The target is a CARD domain-containing protein from the fish Oryzias melastigma, possibly just one domain of it, and the binder is a nanobody.

Target sequence: MKDHEQQNSSLHTEKLRRKRLAFIEKVSHPTLNTLLLKMCQCGVITSSEEENIRAENHRSERARLLWDTVTNKGASSILIEKLKDEDEFCFEYLILNCSQF

Starting nanobody: QVQLQESGGGLVQAGGSLRLSCTTSGLTFSNAILSWFRQAPGEEREFVGAIGSSSGITDYADSVKGRFTISRDNAKNTFYLQMNSLKTEDTAVYYCAAIDYSTYVTYDDYYYWGQGTQVTVSS

This is the structural model for those sequences.
């Protein structure tokens, strides 16, 4: 039982890493800006964090910073759920990138 | 409850074609990522390909690209694997699988699995 939980946790971590890579690769500037606003509105990130992330001009680096800020707070599920609502195409790309495991 | 059932497996000569079907029930089919896997005796399960719902994105293992095609029929809650130019190394038990993201409430992707159908390619 403990070995299954440890194996599942390791697989979960790997799936999150693959989702991170897919998110950074595919998410658009408009979708990023909407997600940033929604993460601030729902209290996952602070206004200061939103400002710092929005100040990053390069799309992929802004995506990286948003993802990492949200996941460091344990809130990746909220981000992924909002992505599904805002850009189902990008969301499906994330899931397909993990479907092999 | 969610059920997936494969059909269409069998014996076929190398160079031939075969079409597998996977009939689903209990899924929100329109919000599902649908996949095919295969497993030869003594081997680990291998990804064959997948198809998205809204996106239409497909992905295939390199070993089957250009020979295999996944398609879906939303009216019949069924998806297919068209296998052309079959080779003896394609011999395996083929499994259909699905992730239903309409009920996606965790970070873990939950595959629902079929029982498998045998495909044997003879030379």
């Amino acid at each position: 039982m403990k070995d299954h939980e440890q194996q599942n946790s390791s697989l979960h971590t790997e799936k999150l890493r693959r989702k991170r890579l897919a998110f950074i690769e595919k998410v658009s500037h408009p979708t990023l800006n909407t997600l940033l606003l929604k993460m601030c509105q729902c209290g996952v990130i602070t206004s200061s964090e939103e400002e710092n992330i929005r100040a990053e001009n390069h799309r992929s680096e802004r995506a990286r910073l948003l993802w990492d800020t949200v996941t460091n707070k344990g809130a990746s599920s909220i981000l992924i759920e909002k992505l599904k609502d805002e850009d189902e195409f990008c969301f499906e790309y994330l899931i397909l990138n993990c479907s092999q495991f | 409850q969610v059920q997936l059932q494969e059909s269409g497996g069998g014996l076929v000569q190398a160079g031939g074609s075969l079409r597998l079907s996977c009939t689903t029930s209990g899924l929100t089919f329109s919000n599902a990522i649908l996949s095919w896997f295969r497993q030869a005796p003594g081997e680990e399960r291998e990804f064959v390909g997948a198809i998205g719902s809204s996106s239409g994105i497909t992905d295939y293992a390199d070993s089957v690209k250009g020979r295999f095609t996944i398609s879906r029929d939303n009216a019949k809650n069924t998806f297919y694997l068209q296998m052309n130019s079959l080779k003896t190394e394609d011999t395996a038990v083929y499994y259909c699988a699905a992730i239903d993201y309409s009920t996606y409430v965790t970070y873990d992707d939950y595959y629902y699995w079929g029982q498998g159908t045998q495909v044997t390619v003879s030379s």

Structures and outcomes here are all computed, and no measurement has confirmed which way any edit moves binding. Residues are numbered sequentially along each chain, without an antibody numbering scheme.

The starting design sits on a largely helical surface. In CDR2, S53, S54 and S55 hydrogen-bond to the target's E92, while I57 rests on the target's F89, Y93 and L96. From CDR1, I33 lies against target residues E92, I95 and L96. Y101 in CDR3 packs on the target's K84, F91 and E92 and hydrogen-bonds to E88 and E92. The binder's F47 and D59 meet the target's Q100. Each variant is built on, and compared with, the best design so far, called the reference.

What does Y107A do in CDR3?

The modelled interaction is about unchanged, so the reference stays. The tyrosine only grazes the target's K19, to which alanine makes a backbone hydrogen bond, and the binder's V105 gains packing on the target's E81 and K84. The ring seems dispensable here.

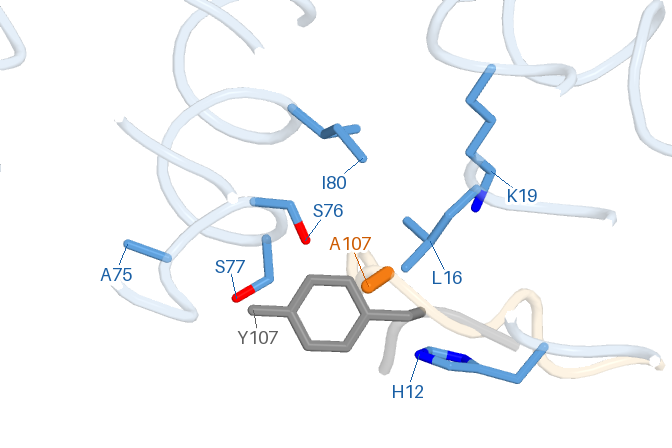
Y107A near target residues L16, K19 and S77, with the old side chain gray, the new one orange and the target's residues blue. The close-ups each come from a single predicted structure, whose polar contacts are dashed; the text counts only contacts that most of the models share.

How does N31E+I33T fare in CDR1?

It scores far below the reference, with no reliable pose. N31 had only brushed the target's E88, while I33 packed on E92, I95 and L96. Glutamate may be repelled by this acidic patch, and threonine may cover the hydrophobic residues poorly, but their effects cannot be separated.

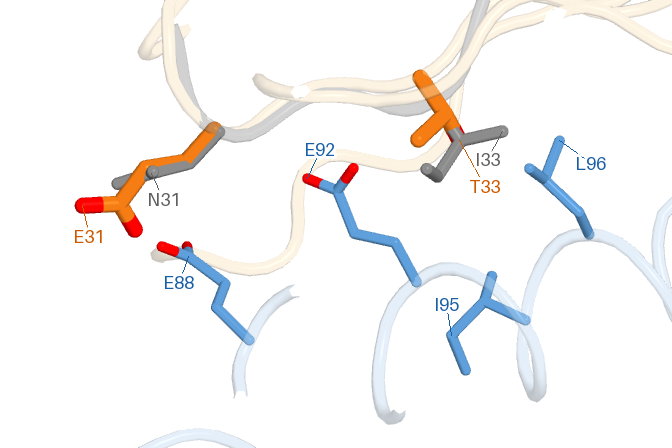
N31E+I33T laid onto the earlier design's pose, with target residues E88, E92, I95 and L96.

What happens with S54R+T103Y?

The modelled interaction gets stronger, and this variant becomes the reference. In CDR2, arginine trades serine's side-chain hydrogen bonds for packing and a salt bridge with the target's E88, keeping the backbone bond to E92. Position 103 in CDR3 has no steady contact either way. The charge pairing is thus the likelier cause, though neither edit is tried alone.

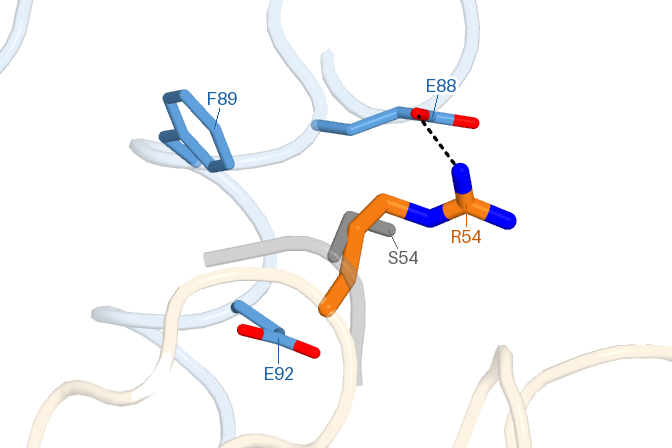
S54R beside target residues E88, F89 and E92.

What comes of S55M, next door in CDR2?

It scores level with the reference and is not kept. Methionine gives up serine's side-chain hydrogen bond to the target's E92 but packs on E88, F89 and E92. The added packing may roughly repay the lost bond.

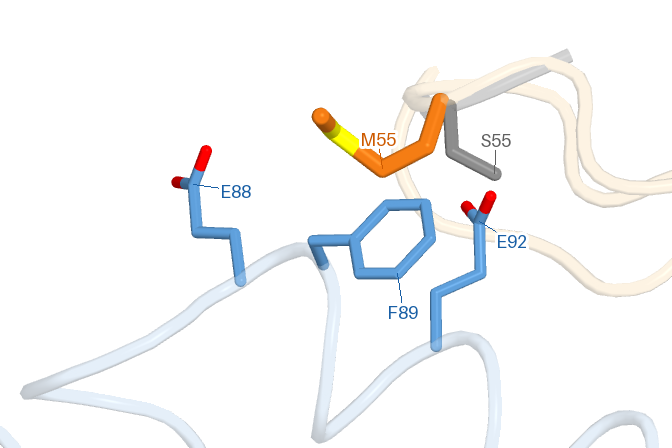
S55M with target residues E88, F89 and E92.

How does CDR3 respond to Y101V+Y107R?

The variant falls far below the reference and has no dependable pose. Valine removes the tyrosine that packed on the target's F91 and E92 and hydrogen-bonded to E92. Arginine replaces a ring that, in this reference, rests on the target's H12, L16 and S77. Either loss could matter.

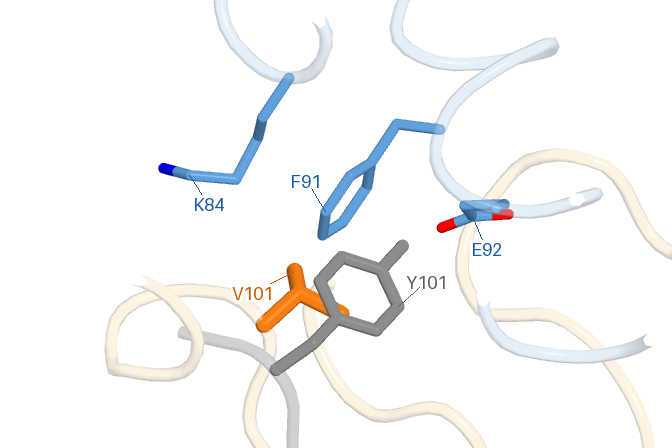
Y101V with target residues K84, F91 and E92.

What about S53A+R54K+Y101R?

The modelled interaction gets weaker. A53 keeps its backbone bond to the target's E92, but K54 lacks arginine's salt bridge to E88. R101 forms salt bridges with E88 and E92 and still touches F91, while the binder's D109 loses its bridge to the target's K19. New charge pairs apparently do not make up for what the combined edits remove.

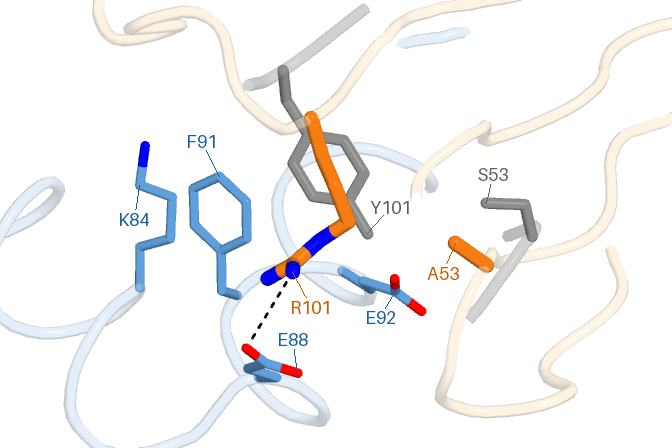
S53A and Y101R near target residues K84, E88, F91 and E92.

Where does D109A+Y111F leave the design?

It scores below the reference. Alanine removes a salt bridge with the target's K19. Phenylalanine still packs on the target's S99 but has no hydroxyl to bond with that residue's backbone. Both edits strip polar contacts from CDR3, and either may explain the decline.

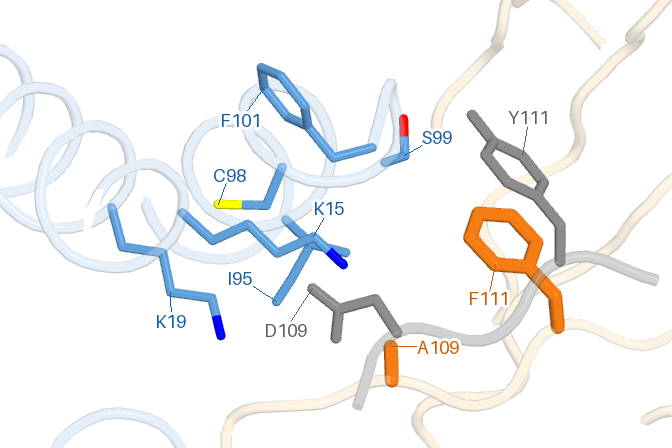
D109A+Y111F with target residues K15, K19, C98 and S99.

What is the effect of A32D+Y101I+Y107F?

The result is far below the reference, and no convincing pose emerges. Aspartate puts a negative charge where alanine skimmed the target's E92, isoleucine cannot make tyrosine's side-chain hydrogen bond to that glutamate, and position 107 loses its hydroxyl. This variant cannot tell those changes apart.

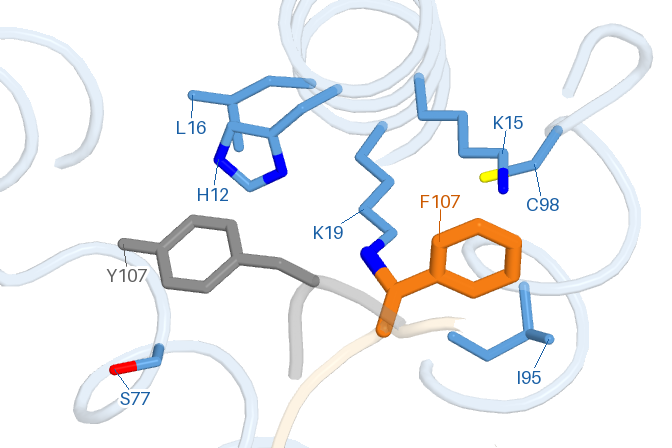
Y107F near target residues H12, L16, K19 and S77.

And S35D+S55L+Y101W?

This combination also scores far below the reference, without a trustworthy pose. S35 had been in marginal contact with the target's S99, while the hydroxyls of S55 and Y101 both bonded to the target's E92. Losing those donors is a plausible cause, as are tryptophan's bulk and the added charge.

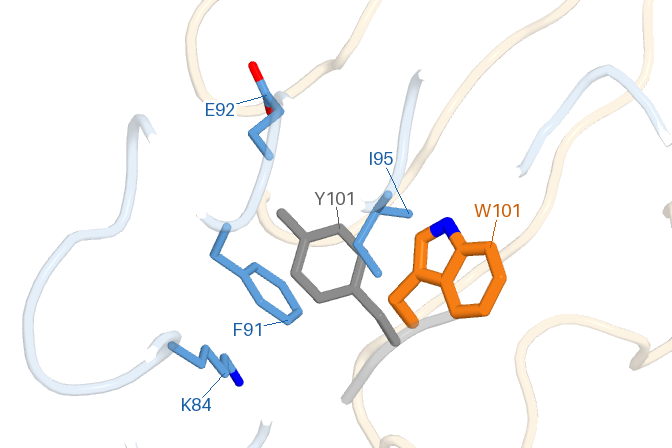
Y101W with target residues K84, F91, E92 and I95.

What does T106R do in CDR3?

The modelled interaction holds steady, and the edit is not carried forward. Threonine has no consistent target contact in this reference, and arginine just reaches the target's S77. The new charge seems to find no partner.

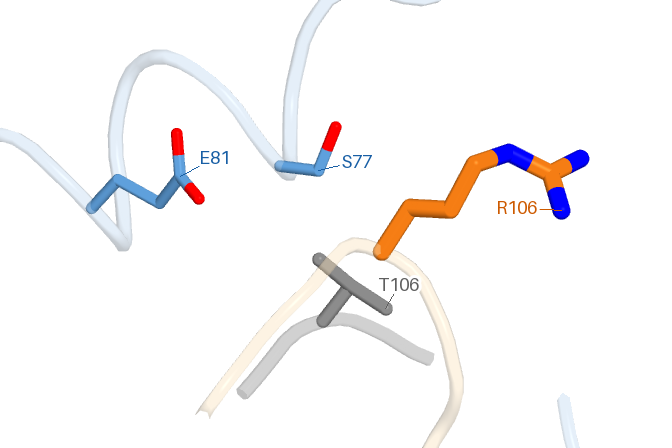
T106R near target residues S77 and E81.

How does Y101I fare on its own?

The modelled interaction gets much weaker. Isoleucine keeps the backbone bond to the target's K84 and the packing on F91, but loses both packing and hydrogen bonding with E92. The binder's S102 and Y111 lose hydrogen bonds too. Hydrophobic contact alone appears insufficient here, and this edit could by itself account for the poor showing of A32D+Y101I+Y107F.

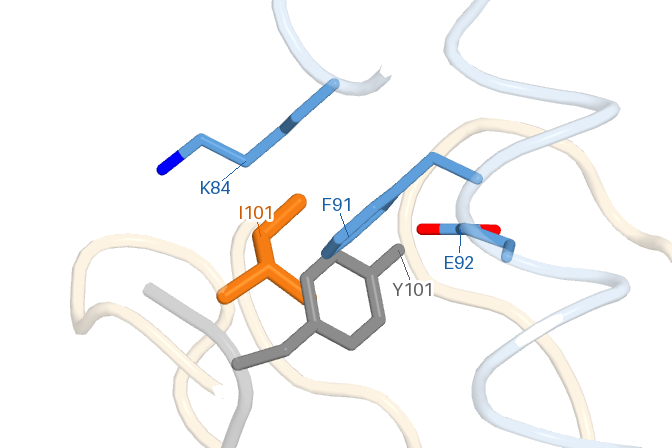
Y101I with target residues K84, F91 and E92.

What follows from V105I+Y107S?

The variant ties with the reference, which stays. Isoleucine lightly touches the target's S77 and E81, little more than valine did. Serine gives up tyrosine's packing on the target's H12, L16 and S77 at no evident net cost, suggesting those contacts contribute little.

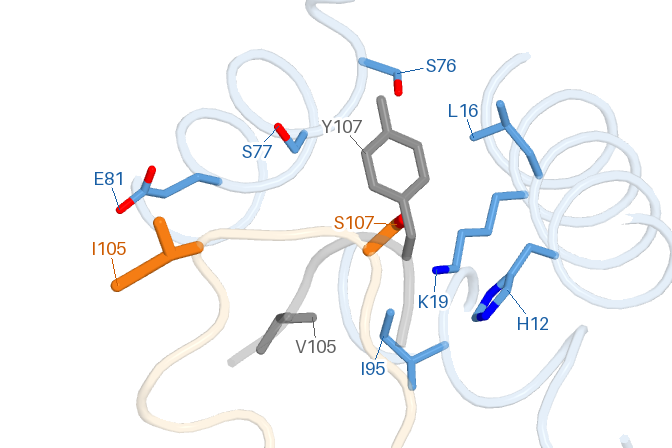
V105I+Y107S near target residues H12, L16, S77 and E81.

What happens with Y101N?

It scores far below the reference, and its pose is unresolved. Asparagine can donate hydrogen bonds, but is probably too short to cover the target's F91 and reach E92 as tyrosine does. Polarity alone seems insufficient as well.

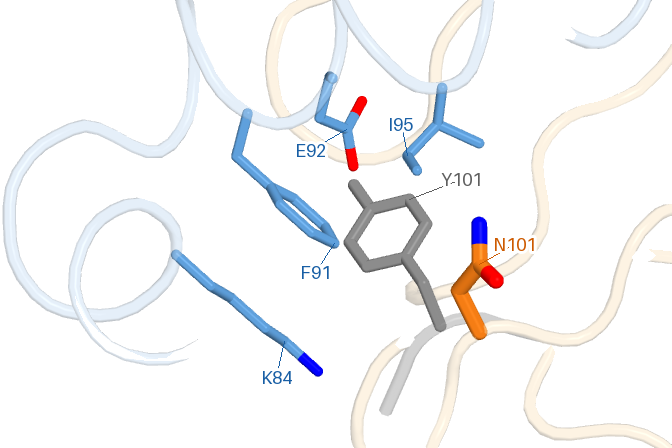
Y101N with target residues K84, F91, E92 and I95.

How does I33V+S55T+Y104D turn out?

It scores above the reference and replaces it. Valine keeps the packing on the target's I95 and L96 but leaves E92. Threonine retains serine's hydrogen bonds to E92 and adds packing on E88 and F89, combining a hydroxyl with a little extra bulk. Position 104 has no steady contact before or after. The pose also shifts, bringing the binder's A50 onto the target's L96 and its R54 near the target's like-charged K84, so no single edit can take the credit.

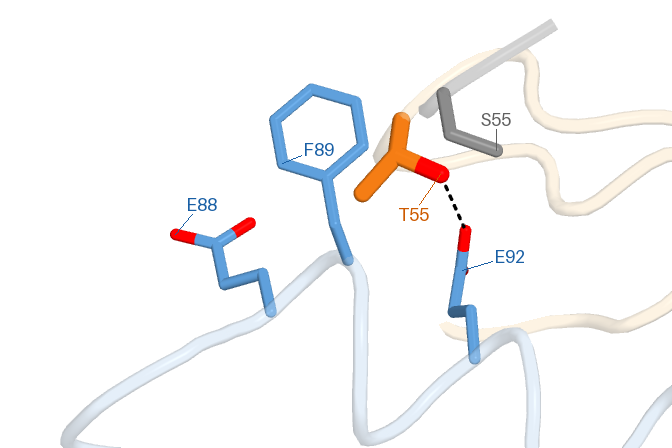
S55T with target residues E88, F89 and E92.

What does D59S change in CDR2?

The modelled interaction stays much the same, and the edit is set aside. Aspartate's hydrogen bond to the target's Q100 gives way to faint contact with L96 and Q100. The binder's Y110 gains a bond to the backbone of the target's S99, which may compensate.

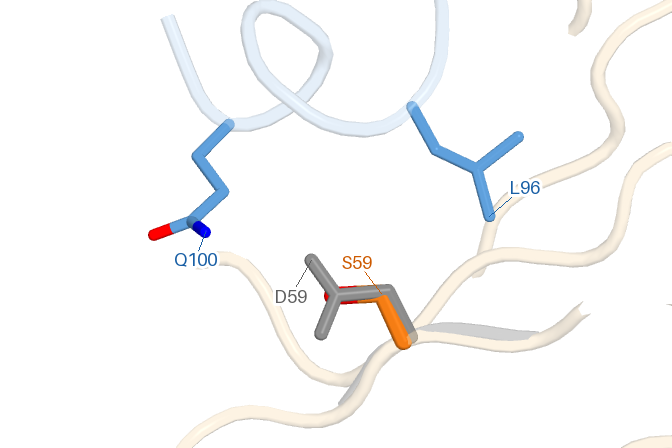
D59S with target residues L96 and Q100.

What about V105I+Y107D?

The modelled interaction weakens. Isoleucine packs on the target's I80, E81 and F91 just as valine now does, and aspartate loses only a glancing contact with I95. Elsewhere, the binder's I57 loses packing on the target's L96, and its D108 on the target's K19. Another acid beside D108 and D109 might disturb the loop, but the contacts do not settle the cause.

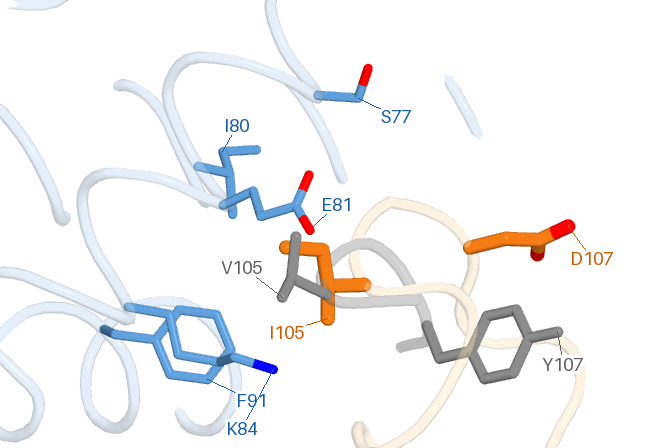
V105I+Y107D with target residues S77, I80, E81, K84 and F91.

What does Y107A do on the current reference?

It scores above the reference and is kept. Alanine, like tyrosine, only grazes the target's I95, so the benefit is probably indirect. The binder's Y101 gains packing on I95, and its R54 no longer sits close to the target's K84. This edit was neutral in the starting design, so its value appears to depend on the surrounding sequence and pose.

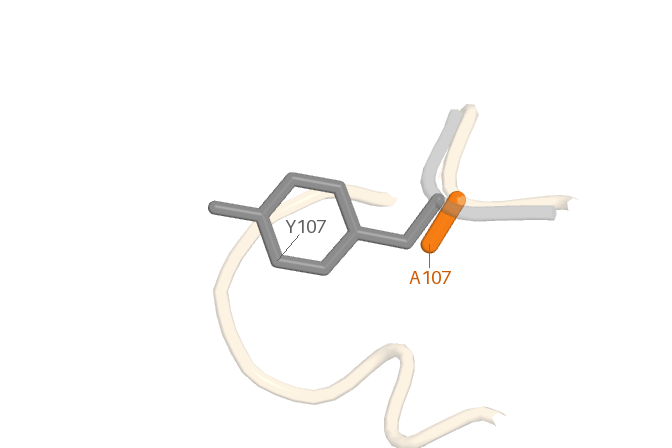
Y107A, with no target residue close enough to be drawn.

That variant is the best overall, carrying I33V+S54R+S55T+T103Y+Y104D+Y107A. Its modelled interaction is far stronger than the starting design's, and its interface is confidently predicted.

Final nanobody: QVQLQESGGGLVQAGGSLRLSCTTSGLTFSNAVLSWFRQAPGEEREFVGAIGSRTGITDYADSVKGRFTISRDNAKNTFYLQMNSLKTEDTAVYYCAAIDYSYDVTADDYYYWGQGTQVTVSS

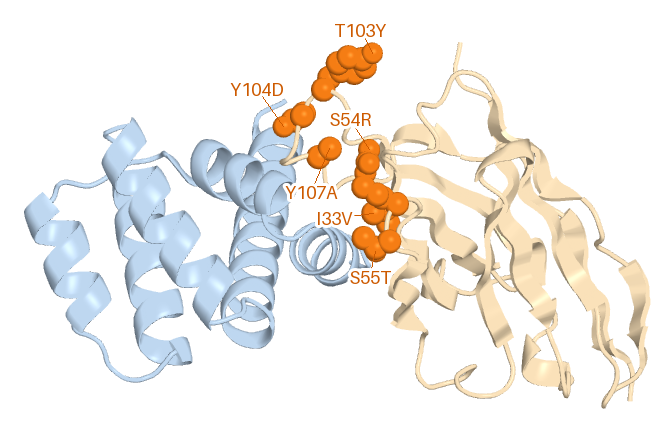
The whole final complex, with the target pale blue, the binder pale orange and side chains that differ from the start as orange spheres.

The predictions favor a binder built around the target's E92 and its neighbors. Tyrosine at binder position 101 has the clearest support: it packs on the target's K84, F91, E92 and I95 and hydrogen-bonds to E92, and every variant replacing it scores lower. Arginine at 54 pairs with the target's E88, and threonine at 55 offers E92 a hydroxyl while touching F89, though both arrive alongside other edits.

Around that core, the favored design has hydrophobic side chains at 33, 50, 57, 99 and 105, covering the target's I80, F91, Y93, I95 and L96. Its aspartates at 108 and 109 meet the target's basic K15 and K19. A small alanine suits 107 in the final pose, while 59 tolerates serine and 106, in the earlier pose, arginine. The predictions argue against replacing Y101 and, less firmly because the edits came in groups, against adding acids to CDR1, placing aspartate at 107, or removing the polar groups at 109 and 111.